Engineering an antibody Fv against a DUF503 protein

The target was a bacterial DUF503 domain-containing protein, possibly a single domain of a longer chain. Its site consisted mainly of strands and neighbouring loops.

Target sequence: MFIYCLEIHLALPCFSLKEKRGIVKSITGRARNRFNVSCAEVARQDNPRVAVLGFVTISPDKGLARTALERVEDWIYEEWPDVEITGEDISLV

Starting Fv: VH: EVQLVESGGGLVQPGGSLRLSCAASGYTFSRYGINWVRQAPGKGLEWVGWIETDDGGATYAADFKRRFTFSLDTSKSTAYLQMNSLRAEDTAVYYCAKNEGRRSKTRPPIDVWGQGTLVTVSS VL: DIQLTQSPSSLSASVGDRVTITCSASQDIVFFLNWYQQKPGKAPKVLIYFANRLQSGVPSRFSGSGSGTDFTLTISSLQPEDFATYYCQQIYSLPLTFGQGTKVEIK

Computed backbone of the complex, before any changes:
Amino acid sequence: MFIYCLEIHLALPCFSLKEKRGIVKSITGRARNRFNVSCAEVARQDNPRVAVLGFVTISPDKGLARTALERVEDWIYEEWPDVEITGEDISLV
Amino acid sequence: EVQLVESGGGLVQPGGSLRLSCAASGYTFSRYGINWVRQAPGKGLEWVGWIETDDGGATYAADFKRRFTFSLDTSKSTAYLQMNSLRAEDTAVYYCAKNEGRRSKTRPPIDVWGQGTLVTVSS
Amino acid sequence: DIQLTQSPSSLSASVGDRVTITCSASQDIVFFLNWYQQKPGKAPKVLIYFANRLQSGVPSRFSGSGSGTDFTLTISSLQPEDFATYYCQQIYSLPLTFGQGTKVEIK
């Protein structure tokens, strides 16, 4: 059994926490529906210009677990063109 | 070809008014905001403000709020800067610049600036 | 308002030199900083956005670094066409603001 974690850092196209909440909720809510992941905003909650999101998945296969998280990253890149991915880390837990 | 052309600069007396134009071409005008930036002779860059070209929402730097007004003519893909109560310190080259991303608030101007138009405020 | 202070205000360097320009912000702006180049009589041109991202078409001898309050623009090997004034700009909060500029002169 393998558990992988994606930590992804985003620059957001907004200047208020209200606008940020909308964007973050959309990403995390849609990710839970589309992928086999648990996810949340894990840092920088009080800064409206950035977000740090965490995604975890479980699989019997290392390669499949890692690939599932790479798909989440690609999906964010494609679906939110005004959000910039500024850093990412995929690691075994 | 994306292009911005400023016009309307010239010599004006203190207390006078002047309207600058920024004609845009080569892209969908309503998708990208317009920044106004000025530069006094021999001095640095100063952000005047921006206007959202989709709804006309304007934001001004504090020193300009009372005297400068942004507007649009979307049928001509043109932005305007109305300057009132001009002072000698308003003497500068005025640039317009297009933002890069879909949302004008979060991206720097791209490498599409107009050539600038000189405003001289002098007796 | 966020103040940006560039250092030095001017410098002289020879072709081939490594040139470093700094920009200090009056508060944490994370990485929301751009660098512009302006040659005499011309409009500014963006070189770097989000502190360290190279704009398309800009030579790789230009690089940016830093986060928080302290940022650096580096020209790894100065060329004759790099004679210009350089400005930093913060895009973290409104109003948007520029540094005072750094003039690079070639000896």
């Amino acid at each position: 059994m393998f558990i992988y974690c994606l930590e992804i850092h985003l620059a957001l196209p907004c200047f208020s926490l209200k606008e940020k909440r909308g964007i973050v909720k959309s990403i995390t809510g849609r990710a839970r529906n589309r992928f086999n992941v648990s996810c949340a905003e894990v840092a920088r909650q009080d800064n409206p210009r950035v977000a740090v999101l965490g995604f975890v998945t479980i699989s019997p296969d290392k390669g499949l677990a890692r690939t599932a998280l790479e798909r989440v990253e690609d999906w964010i890149y494609e679906e939110w063109p005004d959000v910039e991915i500024t850093g990412e880390d995929i690691s075994l837990v | 070809e994306v292009q911005l052309v400023e016009s309307g600069g010239g010599l004006v007396q203190p207390g006078g008014s002047l309207r600058l134009s920024c004609a845009a071409s080569g892209y969908t005008f309503s998708r990208y905001g317009i920044n106004w930036v000025r530069q006094a002779p021999g001095k640095g860059l100063e952000w005047v403000g921006w206007i959202e070209t989709d709804d006309g929402g304007a934001t001004y730097a504090a020193d300009f709020k009372r005297r400068f007004t942004f507007s649009l003519d979307t049928s001509k893909s043109t932005a305007y800067l109305q300057m009132n109560s001009l002072r000698a310190e308003d003497t500068a080259v005025y640039y317009c610049a297009k933002n890069e991303g879909r949302r004008s608030k979060t991206r720097p101007p791209i490498d599409v600036w107009g050539q600038g138009t000189l405003v001289t405020v002098s007796s | 308002d966020i103040q940006l202070t560039q250092s030095p205000s001017s410098l002289s360097a020879s072709v081939g030199d490594r040139v470093t320009i700094t920009c200090s912000a009056s508060q944490d702006i994370v990485f929301f900083l751009n660098w512009y180049q302006q040659k005499p009589g011309k409009a500014p041109k963006v070189l770097i956005y989000f502190a360290n991202r190279l704009q398309s078409g800009v030579p790789s001898r230009f690089s940016g670094s830093g986060s928080g309050t302290d940022f650096t623009l580096t020209i790894s090997s100065l060329q004759p066409e790099d004679f210009a004034t350089y400005y930093c700009q913060q895009i973290y909060s409104l109003p948007l603001t520029f540094g005072q500029g750094t003039k690079v002169e070639i000896k």

Residues were numbered sequentially along each chain. The structures and binding outcomes described here were all predicted by computer, and none came from an experiment. Each step altered the best design so far, called the incumbent, and was judged against it.

Step 1. Light-chain p.Phe31Gln was, in short, predicted to be far worse. In CDR-L1, Phe31 had rested against target Ala11, Val50 and Thr86, whereas the variant could not be placed reliably. A flexible, polar amide was probably a poor cover for these small, largely nonpolar strand residues.

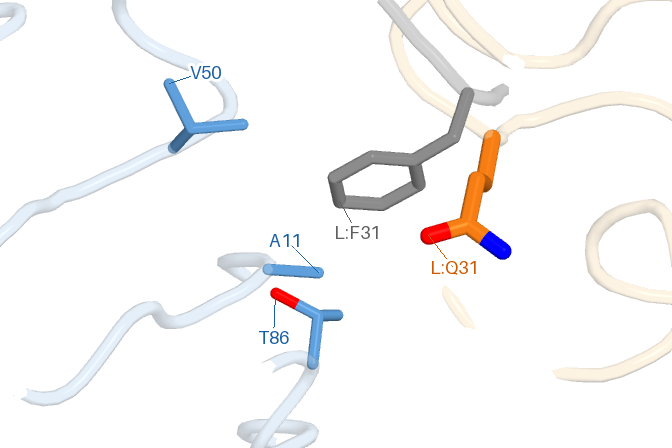
Light-chain p.Phe31Gln, with the old side chain in gray, the new one in orange, and target Ala11, Val50 and Thr86 in blue. Each close-up shows one of several predicted models, with close polar atoms joined by dashes; the discussion ignores those that don't recur across predictions.

Step 2. Put simply, light-chain p.Arg53Trp was predicted to make the Fv hold the target much less tightly. Arg53 of CDR-L2 had lain against target Glu84 and formed a salt bridge with it. No dependable complex emerged with tryptophan, whose rigid bulk may have been hard to accommodate beside that charged side chain.

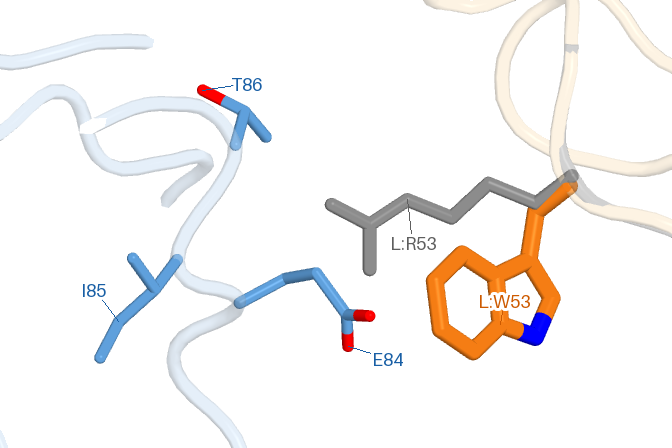
Light-chain p.Arg53Trp, overlaid on the incumbent's pose, near target Glu84, Ile85 and Thr86.

Step 3. Bearing heavy-chain p.Arg102Tyr, the Fv bound with essentially unchanged predicted strength. The CDR-H3 arginine had only grazed target Asp82, while tyrosine settled against target Pro81. Aromatic rings often pack well on proline, but this exchange brought no clear advantage and was not kept.

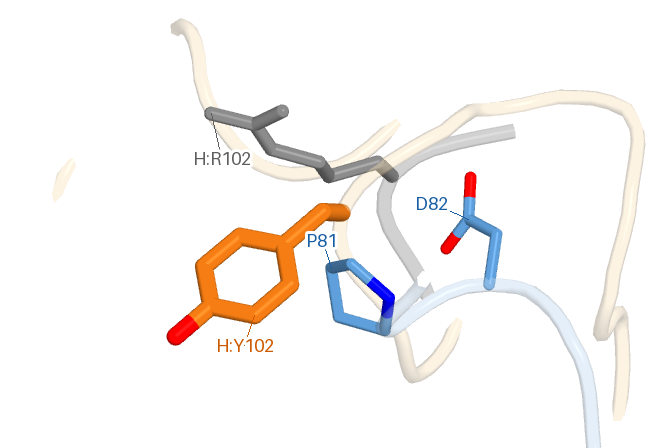
Heavy-chain p.Arg102Tyr beside target Pro81 and Asp82.

Step 4. With heavy-chain p.Lys105Arg and light-chain p.Phe32Trp, p.Arg53Gln and p.Ser93Thr in place, the Fv fell far short of the incumbent in predicted binding. Phe32 of CDR-L1 had packed against target Ala11, Arg49 and Val50, and Arg53 had paired with target Glu84. Ser93 had merely brushed target Phe15, and Lys105 had made no lasting contact. The variant's position was uncertain. Crowding at position 32 was plausible, but no single change could be blamed.

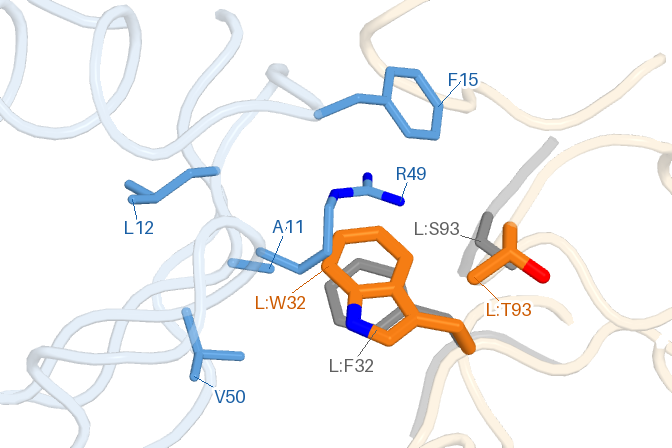
Light-chain p.Phe32Trp and p.Ser93Thr, overlaid on the incumbent's pose, near target Ala11, Phe15, Arg49 and Val50.

Step 5. The light-chain p.Phe32Tyr variant was assessed next, and its computed binding was much weaker than the incumbent's. Only a hydroxyl had been added to the ring lying against target Ala11, Arg49 and Val50, yet no credible complex resulted. That niche may have lacked either room or a hydrogen-bond partner for the new group.

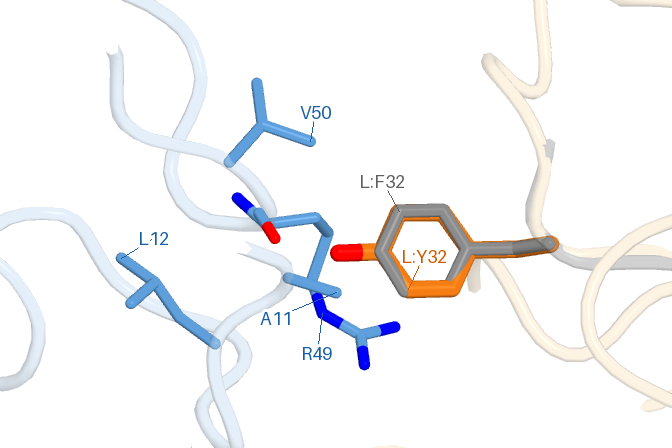
Light-chain p.Phe32Tyr, overlaid on the incumbent's pose, near target Ala11, Leu12, Arg49 and Val50.

Step 6. Modelling suggested that light-chain p.Tyr92Val left affinity far lower than before. Tyr92 of CDR-L3 had packed against target Asn47 and Arg49, with a hydrogen bond to the former and a backbone hydrogen bond to the latter. The valine variant found no reliable fit, presumably because its short, nonpolar side chain could not reproduce the reach and chemistry of tyrosine.

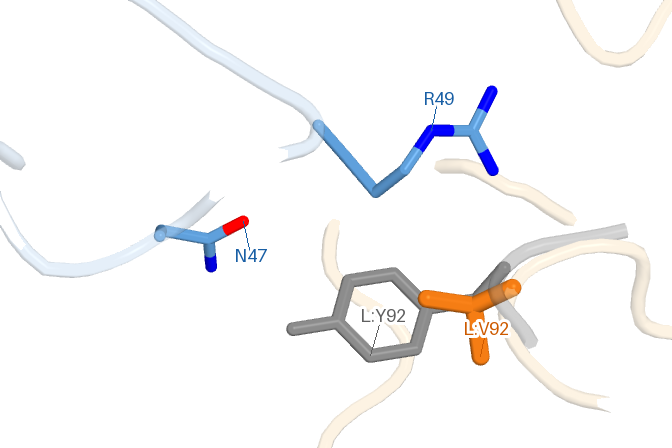
Light-chain p.Tyr92Val, overlaid on the incumbent's pose, near target Asn47 and Arg49.

Step 7. For heavy-chain p.Thr106Ser, the prediction came down to two words: much worse. Thr106 of CDR-H3 had made only glancing contact with target Leu12, Pro13 and Arg49, yet removing its methyl group left the binding arrangement in doubt. The contacts did not explain so large an effect.

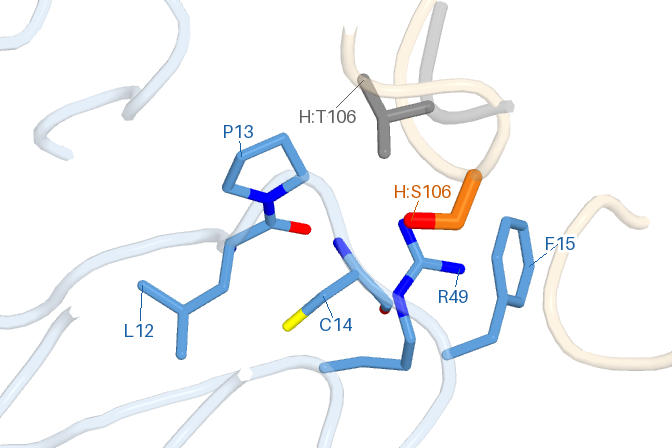
Heavy-chain p.Thr106Ser, overlaid on the incumbent's pose, near target Leu12, Pro13, Phe15 and Arg49.

Step 8. Heavy-chain p.Arg102Tyr with light-chain p.Asp28Lys, p.Arg53Lys and p.Tyr92Leu made the predicted grip much looser. No trustworthy structure was obtained. The change at 102 had been neutral alone, Asp28 had no steady partner on the target, and lysine preserved the positive charge near target Glu84. Suspicion therefore fell on the loss of the Tyr92 ring from target Asn47 and Arg49, although this step did not isolate it.

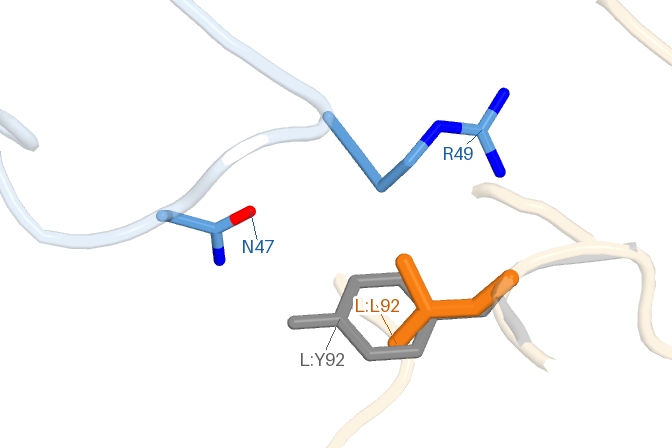
Light-chain p.Tyr92Leu, overlaid on the incumbent's pose, near target Asn47 and Arg49.

Step 9. Carrying heavy-chain p.Arg107Met and light-chain p.Phe32Leu, p.Tyr92Lys and p.Leu94Arg, the Fv was expected to bind far less strongly. Arg107 had made no persistent contact, but Phe32 and Tyr92 had both lain against target Arg49, and Leu94 against target Phe15. Removing rings and adding positive charge near an arginine and a hydrophobic side chain could each have hurt. With no reliable complex and several changes at once, the causes remained entangled.

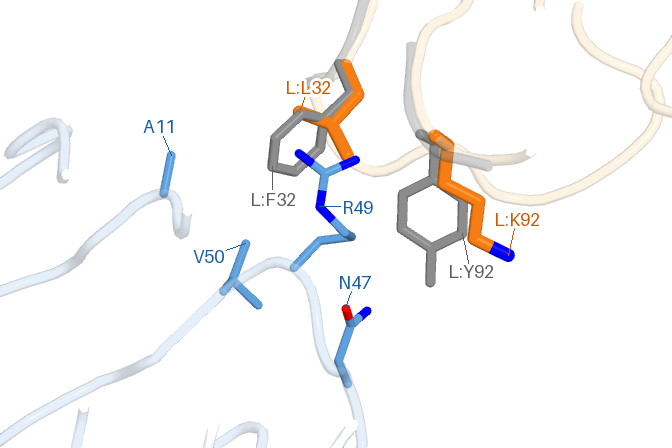
Light-chain p.Phe32Leu and p.Tyr92Lys, overlaid on the incumbent's pose, near target Ala11, Asn47, Arg49 and Val50.

Step 10. With light-chain p.Tyr92Ile in place, the Fv was predicted to underperform the incumbent by a wide margin. Like valine, isoleucine gave no convincing fit. Hydrophobicity alone was apparently insufficient beside target Asn47 and Arg49, whose flat, polar end groups seemed better matched by tyrosine.

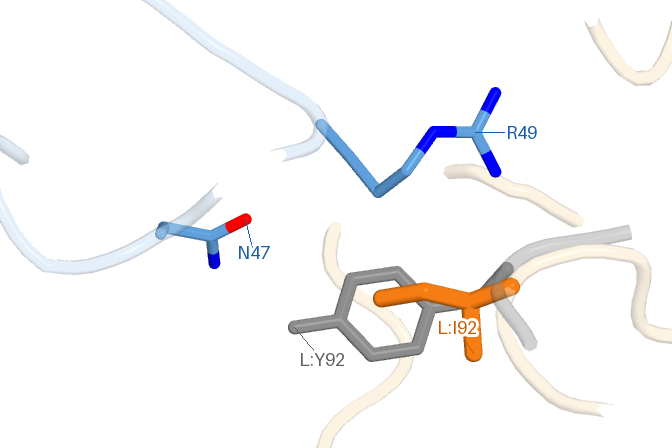
Light-chain p.Tyr92Ile, overlaid on the incumbent's pose, near target Asn47 and Arg49.

Step 11. For the heavy-chain p.Trp50Arg variant, modelled binding was far weaker than that of the incumbent. Trp50 of CDR-H2 had offered a broad aromatic surface to target Phe15. The variant could not be positioned with confidence, and a charged, flexible arginine was probably a poor partner for that nonpolar ring.

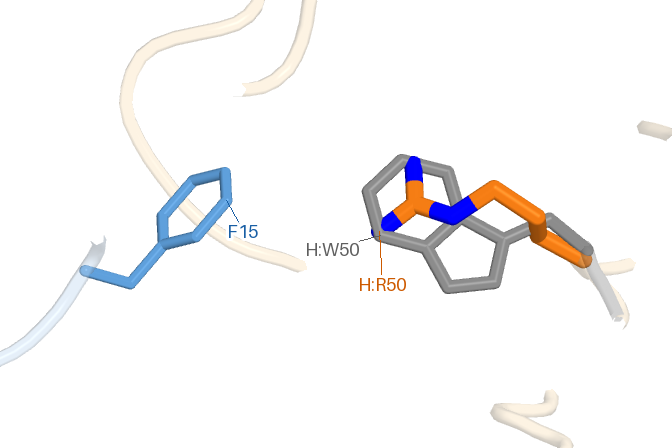
Heavy-chain p.Trp50Arg, overlaid on the incumbent's pose, near target Phe15.

Step 12. The calculations suggested that heavy-chain p.Lys105Met and p.Arg107Tyr with light-chain p.Phe31Met and p.Leu94Trp lowered affinity sharply. Neither heavy-chain residue had engaged the target steadily, whereas Phe31 had covered target Ala11, Val50 and Thr86, and Leu94 had met target Phe15. The new contacts were uncertain. Losing the ring at 31 or adding bulk at 94 might have been responsible, but the effects could not be separated.

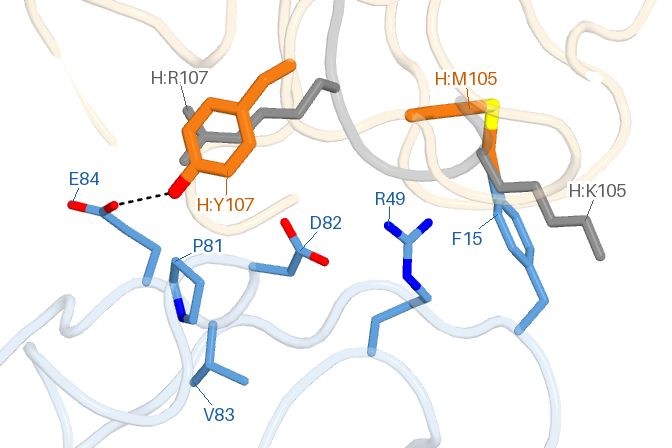
Heavy-chain p.Arg107Tyr and p.Lys105Met with target Phe15, Arg49 and Pro81 through Glu84.

Step 13. Light-chain p.Ser93Ala was predicted to be, in a word, neutral. The CDR-L3 serine had skimmed target Phe15, and alanine lightly touched both Phe15 and Arg49 of the target. The hydroxyl seemed to contribute little, and the starting Fv remained the incumbent.

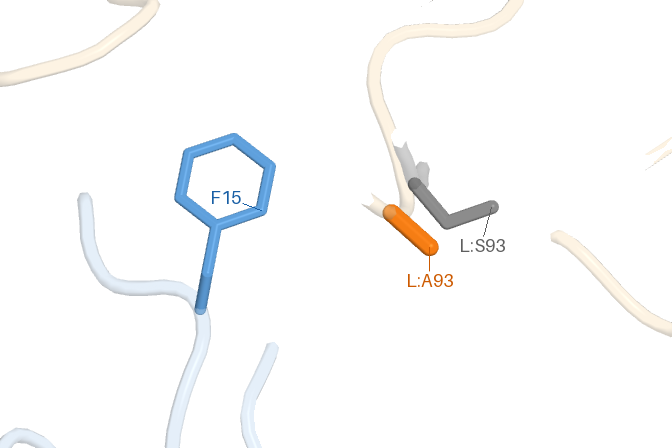
Light-chain p.Ser93Ala beside target Phe15.

Step 14. In plain terms, heavy-chain p.Arg107Leu made the Fv stick more tightly in the prediction. Where the CDR-H3 arginine had found no stable contact, leucine nestled against target Ala11, Leu12 and Pro13, a nonpolar stretch likely to suit a branched hydrocarbon. Elsewhere, heavy-chain Arg102 gained a hydrogen bond to the backbone of target Tyr77, heavy-chain Thr106 packed against target Phe15, and light-chain Phe50 reached target Thr86. This variant became the incumbent.

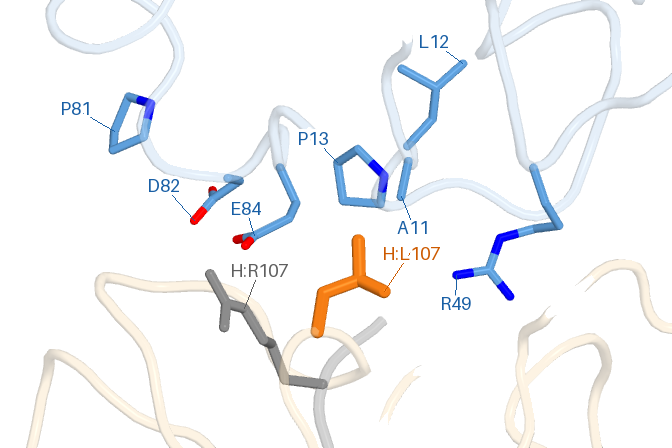
Heavy-chain p.Arg107Leu among target Ala11, Leu12, Pro13, Arg49, Pro81, Asp82 and Glu84.

Step 15. Bearing light-chain p.Leu96Phe, the Fv was computed to bind more strongly than the incumbent. Leu96 of CDR-L3 had not consistently touched the target, but phenylalanine packed against target Phe15. The larger ring probably helped enclose that side chain alongside heavy-chain Trp50 and light-chain Leu94. The change was carried forward with heavy-chain Leu107.

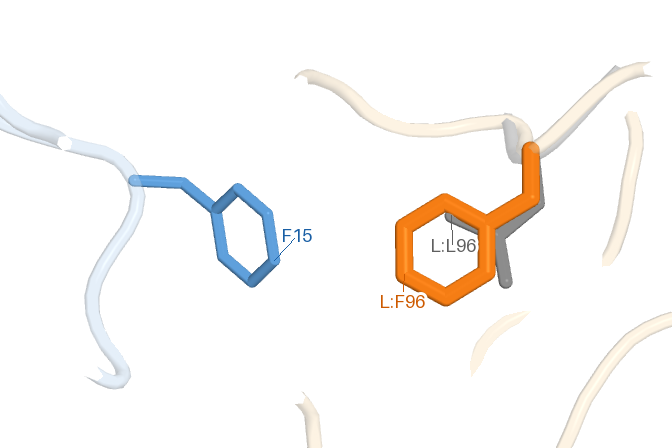
Light-chain p.Leu96Phe beside target Phe15.

Step 16. With heavy-chain p.Thr106Ala in place, the Fv roughly matched the incumbent in predicted binding. Threonine had rested on target Phe15, while alanine made no steady contact, so that packing appeared dispensable here. The contrast with serine in step 7 was unexplained, although the surrounding design had since changed. The incumbent kept its threonine.

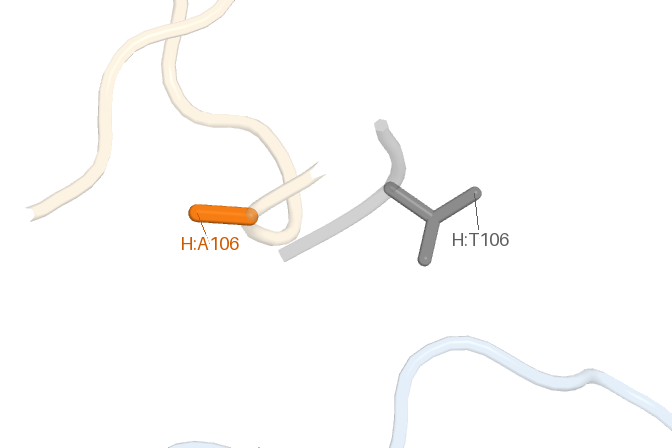
Heavy-chain p.Thr106Ala, with the earlier Fv overlaid on the new pose and no target residue near enough to draw.

Step 17. The variant combining heavy-chain p.Lys105Pro, p.Thr106Ala and p.Pro108Gly with light-chain p.Ile91Thr showed stronger predicted binding than the incumbent. Ala106 retained threonine's contact with target Phe15, and added packing against target Pro13 and a backbone hydrogen bond to target Arg49. Pro105 gave up lysine's faint touch on target Asp82, and position 108 had no steady contact before or after. Light-chain Thr91 preserved isoleucine's backbone hydrogen bond to target Arg49, while light-chain Arg53 lost its salt bridge to target Glu84. Because proline restricts a backbone and glycine frees it, CDR-H3 may have settled differently, but no single change could be credited. All four were kept.

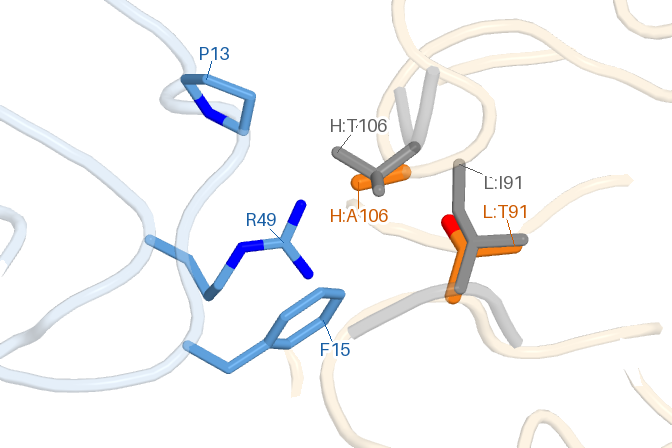
Heavy-chain p.Thr106Ala and light-chain p.Ile91Thr with target Pro13, Phe15 and Arg49.

The design from step 17 was the best overall, with a confidently modelled interface and far better predicted binding than the start. It carried heavy-chain p.Lys105Pro, p.Thr106Ala, p.Arg107Leu and p.Pro108Gly, together with light-chain p.Ile91Thr and p.Leu96Phe.

Final Fv: VH: EVQLVESGGGLVQPGGSLRLSCAASGYTFSRYGINWVRQAPGKGLEWVGWIETDDGGATYAADFKRRFTFSLDTSKSTAYLQMNSLRAEDTAVYYCAKNEGRRSPALGPIDVWGQGTLVTVSS VL: DIQLTQSPSSLSASVGDRVTITCSASQDIVFFLNWYQQKPGKAPKVLIYFANRLQSGVPSRFSGSGSGTDFTLTISSLQPEDFATYYCQQTYSLPFTFGQGTKVEIK

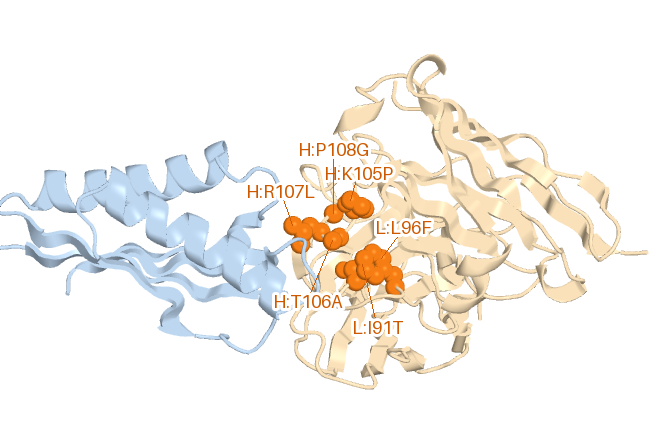
The final complex, with the target in pale blue, the Fv in pale orange, and side chains that differ from the start as orange spheres.

The predictions favored close nonpolar packing on the target's hydrophobic patches. Target Phe15 was best served by heavy-chain Trp50 and light-chain Leu94 and Phe96. Target Ala11, Leu12, Pro13 and Val83 suited leucine at heavy-chain 107, and the strand surface around target Ala11 and Val50 suited phenylalanines at light-chain 31 and 32. Light-chain Phe50 extended the cover to target Glu84 and Thr86.

Among the polar contacts, the predictions favored tyrosine at light-chain 92 against target Asn47 and Arg49. That arginine also took backbone hydrogen bonds with light-chain Thr91 and heavy-chain Ala106, a pair favored as part of a set with heavy-chain Pro105 and Gly108. Heavy-chain Arg102 bonded to the target backbone at Tyr77 and Pro81, and light-chain Arg53 did so at Thr86, its original salt bridge no longer needed.

The predictions argued against replacing light-chain Tyr92 with an aliphatic residue, adding polarity at light-chain 31 or 32, or putting arginine at heavy-chain 50. In the starting background, they also disfavored tryptophan at light-chain 53 and serine at heavy-chain 106. Overall, they favored keeping the existing aromatic contacts and placing well-fitted hydrophobic side chains at unused positions beside them.